Side-chain swaps in a nanobody against a RelE/ParE family toxin

The target was a type II toxin-antitoxin system RelE/ParE family toxin from a Flavobacteriales bacterium.

Target sequence: MTLEVSTSARQRLLGIWKRIRDGSSVERAEKVEERLLLRANELLAEPLKGPPEPHLAELNEGHRFLLLGRYKIIYRIIGEVIHITDFFDTKQHPSRMRG

Starting nanobody, numbered sequentially along the chain: QVQLVESGGGLVQAGGSLRLSCAASGFTGSIVMMHWYRQAPGKEREWVAAIPVKDGTTHYADSVKGRFTISRDNAKNTVYLQMNSLKPEDTAVYYCNVEAEDSDGFNIDYWGQGTQVTVSS

Structure prediction before any mutation:
């Protein structure tokens, strides 16, 4: 199994980092980013760990999520590749979630 | 010290029912989500059901929808899995998993030791 982070998920992660930097500190932003990436890497050992994501169920593409605090890590598995499709802030409306 | 104590596993014939329990204790941070997972021999551990503490909205794997019900007892930090209409394919070690926040607001996963469920045809 390999893990790939999509371009849009990387952009979302950068957005989270910037908002935390501006609202708190660089140190907090880096800590949150590190923890999100560590949480995502758990999937390499346990790819079926996350529950199905209900907000993306209509896509019928097998999206799952992991929680870290207020954030969801949205992913799906295609063959032997784990695709991270979003780092979603649950304070935002679910329609902004990317599949 | 965090402890997760699972019970309720056993041998049952197909079509039967079992109720699993997981009593959680020793947490210093807030519990945010409780899960059941299972692992059949030679397979990867897979998620079965979840219940978030805040909103109580239950989630299920497609393979168990309509047959399994997750619930929790708020007063006891205990999560349950009612398993009805059991099939031989449900044979697995079932694990309780609890996600709790640490002092930095990050989730830490805690795992039970597992309870064996065996469904005979």
């Amino acid at each position: 199994m390999t893990l790939e982070v999509s371009t849009s998920a990387r952009q979302r992660l950068l957005g989270i980092w910037k908002r935390i930097r501006d609202g708190s500190s660089v140190e907090r932003a880096e800590k949150v980013e590190e923890r999100l990436l560590l949480r995502a890497n758990e999937l390499l050992a346990e790819p079926l760990k996350g529950p199905p994501e209900p907000h993306l169920a209509e896509l019928n593409e097998g999206h799952r999520f992991l929680l870290l605090g207020r954030y969801k890590i949205i992913y799906r598995i295609i063959g032997e590749v784990i695709h991270i499709t979003d780092f979603f802030d649950t304070k935002q409306h679910p329609s902004r979630m990317r599949g | 010290q965090v402890q997760l104590v699972e019970s309720g596993g056993g041998l049952v014939q197909a079509g039967g029912s079992l109720r699993l329990s997981c009593a959680a204790s020793g947490f210093t941070g807030s519990i945010v989500m409780m899960h059941w997972y299972r692992q059949a021999p030679g397979k990867e551990r897979e998620w079965v059901a979840a219940i978030p503490v805040k909103d109580g909205t239950t989630h299920y794997a497609d393979s168990v929808k309509g047959r399994f019900t997750i619930s929790r007892d708020n007063a006891k930090n205990t999560v349950y899995l009612q398993m009805n209409s059991l099939k031989p394919e449900d044979t697995a070690v079932y694990y309780c998993n609890v996600e709790a926040e640490d002092s930095d607001g990050f989730n830490i996963d805690y795992w039970g030791q597992g309870t064996q469920v065996t469904v005979s045809s």

All structures and binding outcomes here were predicted by computer rather than measured.

1. The first variant carried N107->G + D109->G in CDR3. Binder N107 had hydrogen-bonded to target R35 and the backbone of L67 and G69, while D109 had formed salt bridges with target R39 and K49. The variant was predicted to bind less avidly than the starting design, which remained the baseline. It could not be placed reliably on the target, perhaps because glycine offered no side chain for these polar bonds.

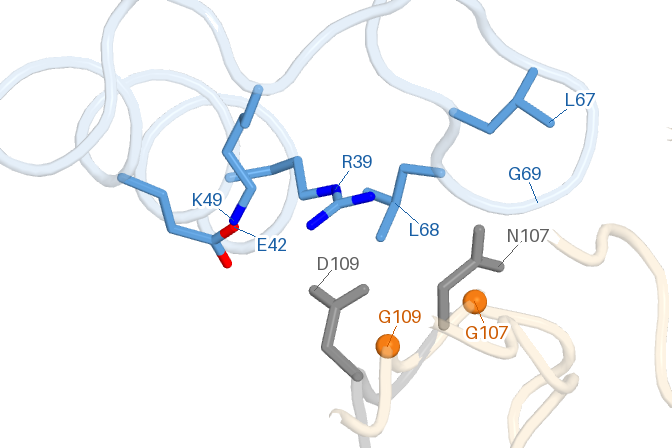
N107->G + D109->G near target R39, K49, L67 and G69, with old side chains gray, new ones orange and target residues blue. Here and below, any dashes link polar atoms that lie close in one sampled model; the text goes by what most predictions agree on, which may be fewer bonds.

2. Next came S103->P + N107->L. Binder S103 had made no steady contact, whereas N107 had lain against target L67 and L68 while making its hydrogen bonds. The predicted affinity trailed that of the baseline, and the pair was dropped. No dependable binding geometry emerged. Leucine lacked the bonding amide and proline may have constrained the loop, but their effects could not be separated.

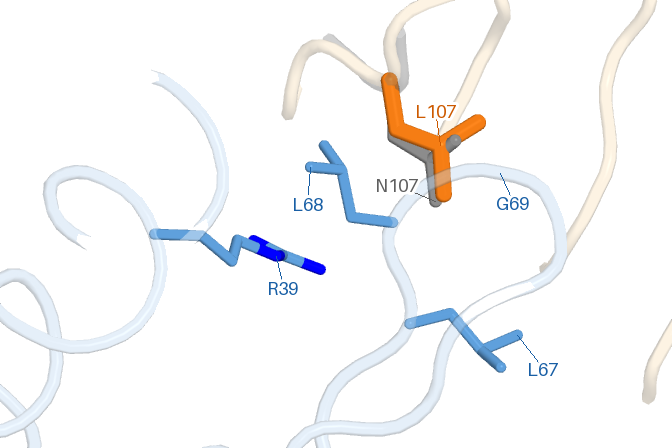
N107->L beside target R39, L67, L68 and G69.

3. The swap N107->V changed only the asparagine that had bonded to the target backbone at L67 and G69. As modeled, it appeared to impair binding and was discarded. The binder's placement was again uncertain. Glycine, leucine and valine all lacked a polar side chain, suggesting that the starting pose relied on the amide's hydrogen bonds.

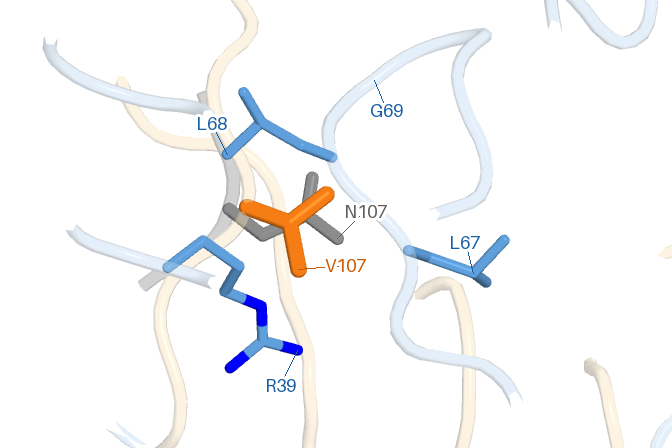
N107->V beside target R39, L67, L68 and G69.

4. In CDR2, H59->V replaced a histidine that had rested on target P54. With valine in place, the binder far outperformed the baseline in predicted binding and became the new baseline. V59 only grazed target P51, and binder M33 lost its contact with target F65. A small nonpolar side chain may have suited the proline-rich loop, but the contacts did not explain so large a gain.

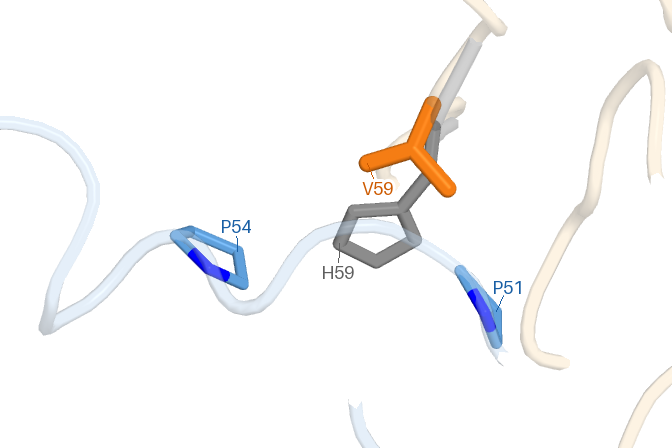
H59->V beside target P51 and P54.

5. The pair G105->L + F106->R altered CDR3. Binder G105 had brushed target G69, and F106 had lain against target K31, V32, R35 and L68. The variant was expected to bind more avidly than the baseline, and both swaps were kept. In a shifted pose, L105 packed against target R35 and L68, while R106 leaned on R35 despite their like charges. Binder E101 gained a hydrogen bond to the backbone of target G69, binder M33 and A50 met target F65 and P51 respectively, and framework contacts with target K49 and P47 disappeared. Leucine may have inherited the ring's packing role, though neither swap was tested alone.

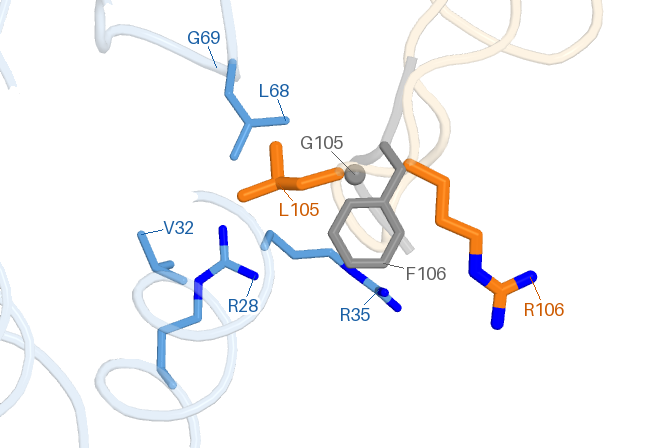
G105->L + F106->R near target V32, R35, L68 and G69, with the old binder laid onto the new pose.

6. In CDR1, H35->F replaced a histidine lying against target P51. The computed affinity fell far below that of the baseline, so histidine stayed. Phenylalanine touched the same proline, leaving the loss unexplained by contacts. The smaller size or polar nitrogens of histidine may have mattered within the nanobody itself.

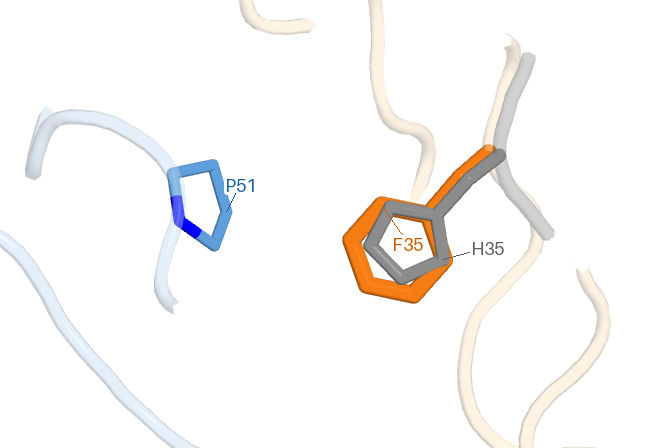
H35->F beside target P51.

7. The swap V59->H restored the original residue where valine had by now settled against target P52 and P54. In the model it appeared to impair binding, and valine was retained. Histidine reached target P51, P54 and F65 and hydrogen-bonded to the backbone of P52, while binder D109 came near the like-charged target E42. Ample contact thus did not ensure a better prediction, possibly because burying a polar ring cost more than it returned.

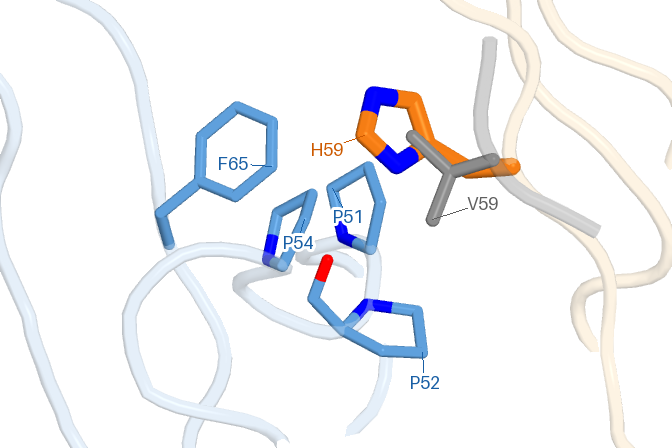
V59->H among target P51, P52, P54 and F65.

8. The CDR3 swap I108->Y changed a residue with no lasting target contact. With tyrosine in place, the binder outperformed the baseline in predicted binding, and the swap was carried forward. Tyrosine made no lasting contact either, so any benefit was presumably indirect, perhaps through the shape of the loop.

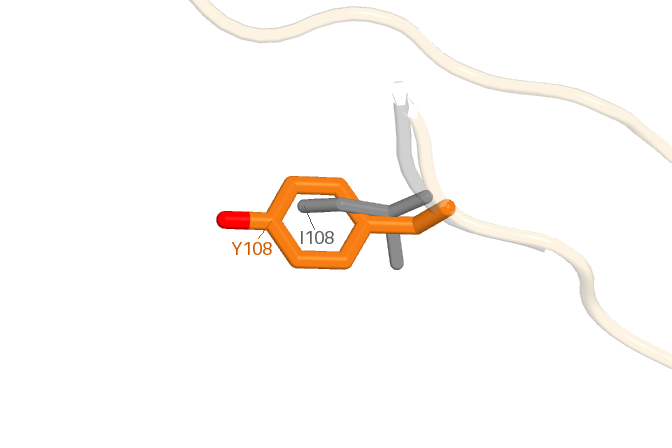
I108->Y, with no target residue close enough to be drawn.

9. In CDR2, K54->S shortened another residue that had not steadily engaged the target. This binder was predicted to bind less avidly than the baseline and was set aside. Serine also found no steady partner, and the contacts offered no explanation.

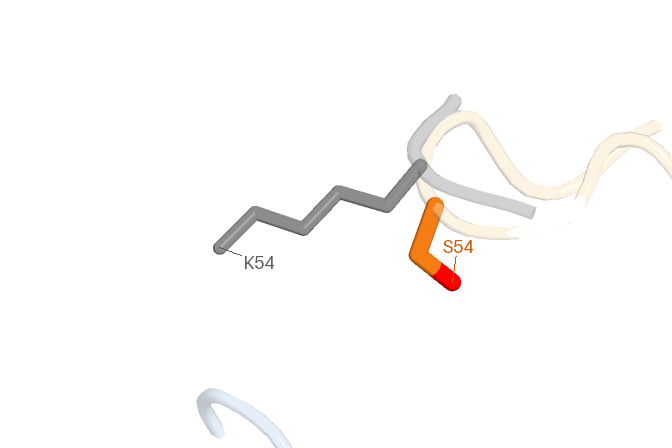
K54->S, with no target residue close enough to be drawn.

10. The pair E101->I + D104->T removed two acids from CDR3. Binder E101 had bonded to the backbone of target G69, while D104 had formed a salt bridge with target K31 and a backbone hydrogen bond to target R35. The predicted affinity trailed far behind that of the baseline, so both acids stayed. No reliable pose was found, plausibly because the loop had lost polar anchors and negative charge beside a basic helix.

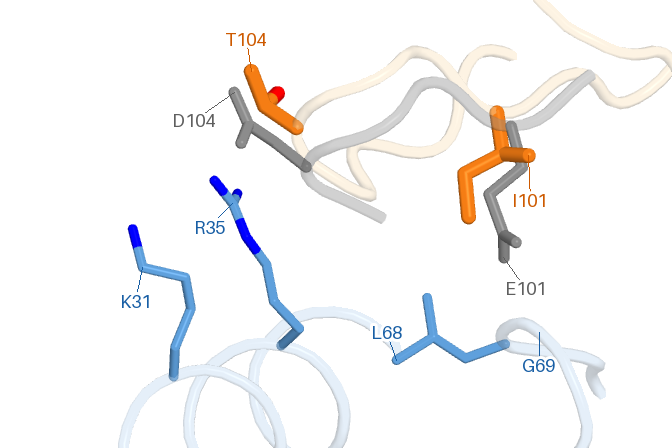
E101->I + D104->T near target K31, R35, L68 and G69.

11. The swap E99->Y replaced the CDR3 glutamate that had formed a salt bridge with target R39. As modeled, it appeared to impair binding severely and was rejected. Tyrosine packed against target R39 and L67 and bonded to the L67 backbone. Elsewhere the binder gained contacts with target L68 and E42 but lost some with P51 and P54. The additions apparently could not replace the charge pair and the lost packing.

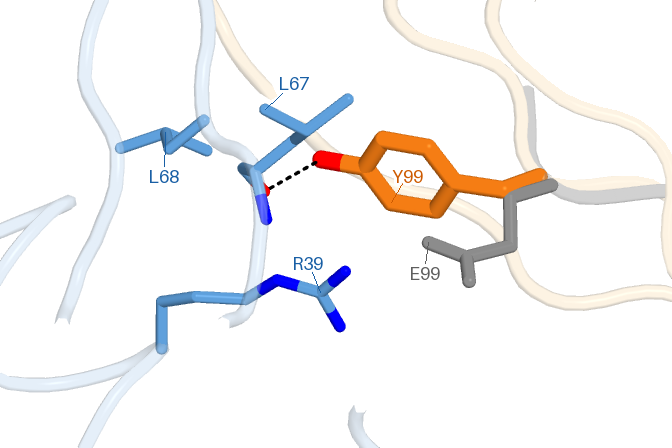
E99->Y beside target R39, L67 and L68.

12. In CDR3, R106->N removed the positive charge that had lain against target R35. With asparagine in place, the binder underperformed the baseline in predicted binding, and arginine stayed. N106 scarcely reached R35, suggesting that the long arginine's packing had been worth more than relief from repulsion.

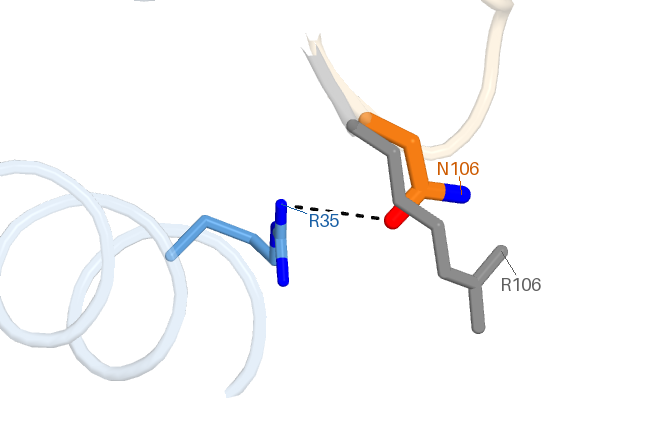
R106->N beside target R35.

13. The single swap E101->Y replaced the glutamate that had bonded to the backbone of target G69. The variant was expected to bind far less avidly than the baseline and was dropped. It had no trustworthy pose, like the earlier pair containing isoleucine here. Both results suggested that this site needed glutamate's hydrogen bond or had little room for a bulky replacement.

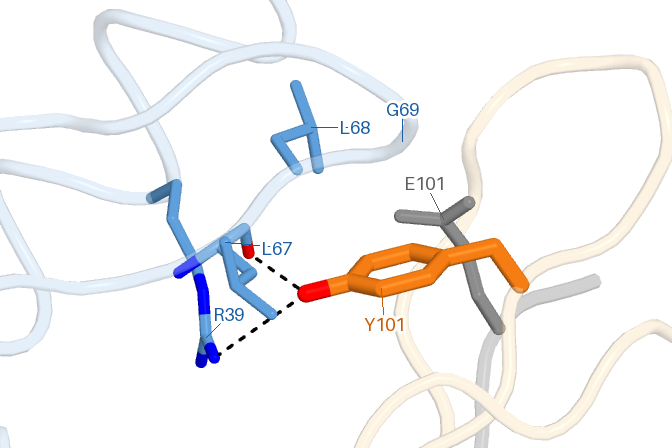
E101->Y near target R39, L67, L68 and G69.

14. In CDR1, S30->R lengthened a residue with no steady target contact. The computed affinity roughly equaled that of the baseline, which was left unchanged. Arginine just brushed target G69, probably too lightly to matter.

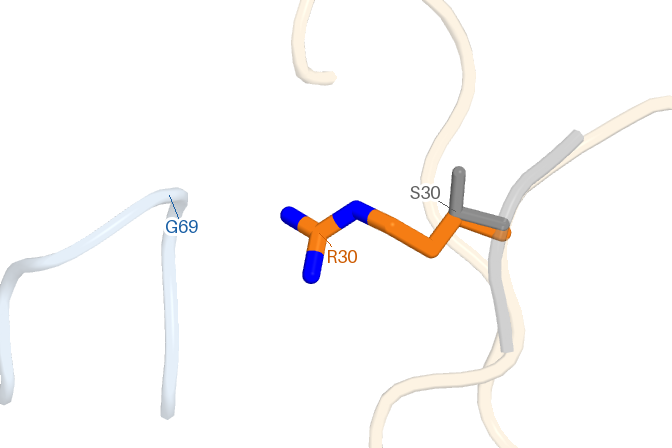
S30->R beside target G69.

15. The swap N107->Y changed an asparagine that, in the current pose, had rested against target R39. In the model it appeared to impair binding and was not kept. Tyrosine touched both target R39 and E42, so lost contact did not explain the result. As the earlier swaps here had suggested, a compact polar side chain seemed to fit best.

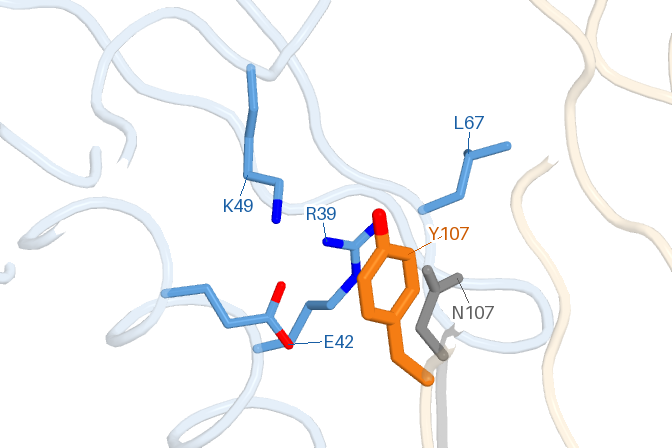
N107->Y near target R39, E42, K49 and L67.

16. The pair E99->Q + R106->E altered two charges. Binder E99 had paired with target R39, and R106 had leaned on target R35. With both swaps in place, the binder fell far short of the baseline in predicted binding, and neither was kept. The pose shifted, with Q99 lying on target L67 and E106 forming a salt bridge with target K31. Framework contacts with target K49 and E46 returned, while some packing on target P51, P52 and P54 was lost. Losing the R39 salt bridge was a likely contributor, as with E99->Y.

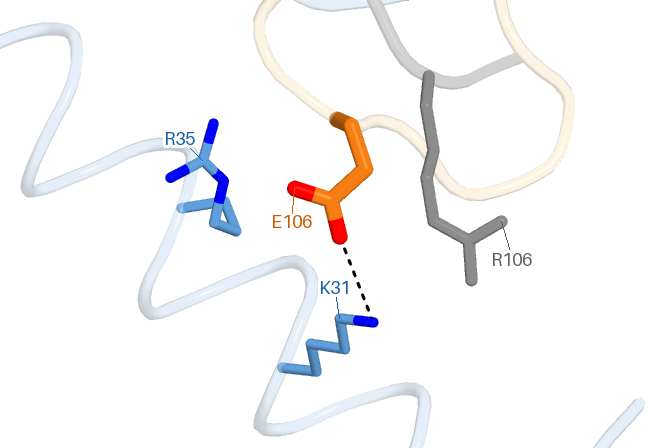
R106->E near target K31 and R35, with the old binder laid onto the new pose.

17. In CDR2, P52->I replaced a binder proline that had only skimmed target F65 and L67. The variant was predicted to bind more avidly than the baseline and took its place. Isoleucine packed against target F65, although binder A50 and T57 lost touch with target P51 and P54. Fuller hydrophobic contact with the aromatic ring probably outweighed those losses.

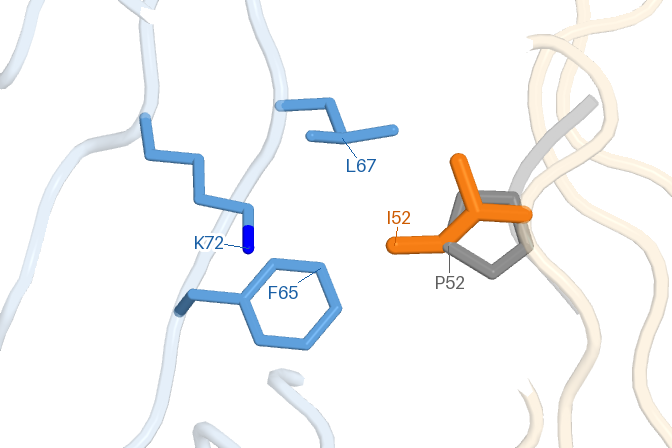
Binder P52->I near target F65, L67 and K72.

18. The pair L105->S + R106->K changed two CDR3 residues that had packed against target R35, with the leucine also covering target L68. The predicted affinity trailed far behind that of the baseline, and the pair was discarded. The binder could not be positioned with confidence. Since lysine preserved the charge, loss of leucine's nonpolar surface seemed the likelier cause, though the swaps were not separated.

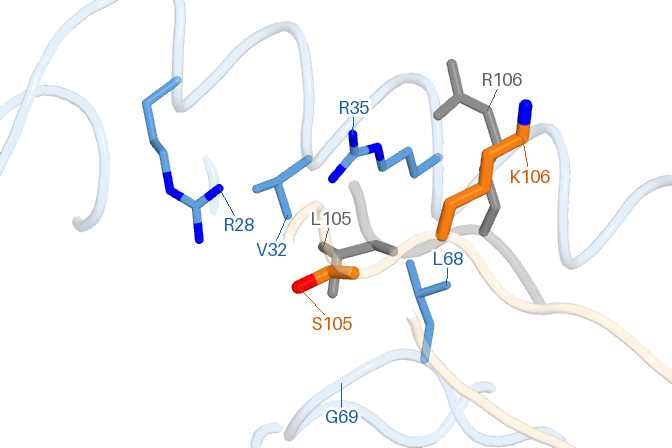
L105->S + R106->K near target V32, R35, L68 and G69.

The best design was variant 17, which carried H59->V + G105->L + F106->R + I108->Y + P52->I. It was predicted to bind far better than the starting nanobody, with a confidently modeled interface.

Final sequence: QVQLVESGGGLVQAGGSLRLSCAASGFTGSIVMMHWYRQAPGKEREWVAAIIVKDGTTVYADSVKGRFTISRDNAKNTVYLQMNSLKPEDTAVYYCNVEAEDSDLRNYDYWGQGTQVTVSS

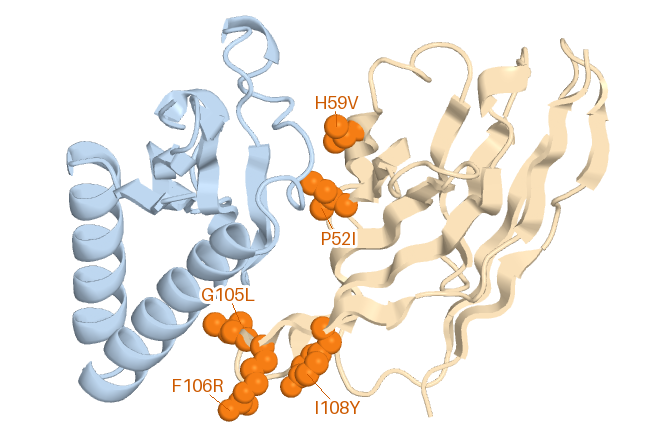
The final complex, with the target pale blue, the binder pale orange and side chains that differ from the start as orange spheres.

The predictions favored a binder that covered the target's prolines and neighboring strand with nonpolar side chains. Binder M33, W47, I52 and V59 together packed against target P51, P52, P54, F65 and L67. In CDR3 they favored acids at binder positions 99 and 104 to pair with target R39 and K31, and glutamate at 101 to bond to the backbone of target G69. Alongside these, they preferred hydrophobic L105 against target R35 and L68, long R106 along target R35, and compact, polar N107 against target R39. Binder H35, K54 and Y108 were also preferred, for reasons the contacts did not reveal.

The predictions disfavored aromatic replacements at binder positions 99, 101 and 107, phenylalanine at 35, histidine at 59, and shortening R106 to asparagine. Every variant that gave up E99 or E101 was predicted to bind far more weakly, even when it gained other contacts.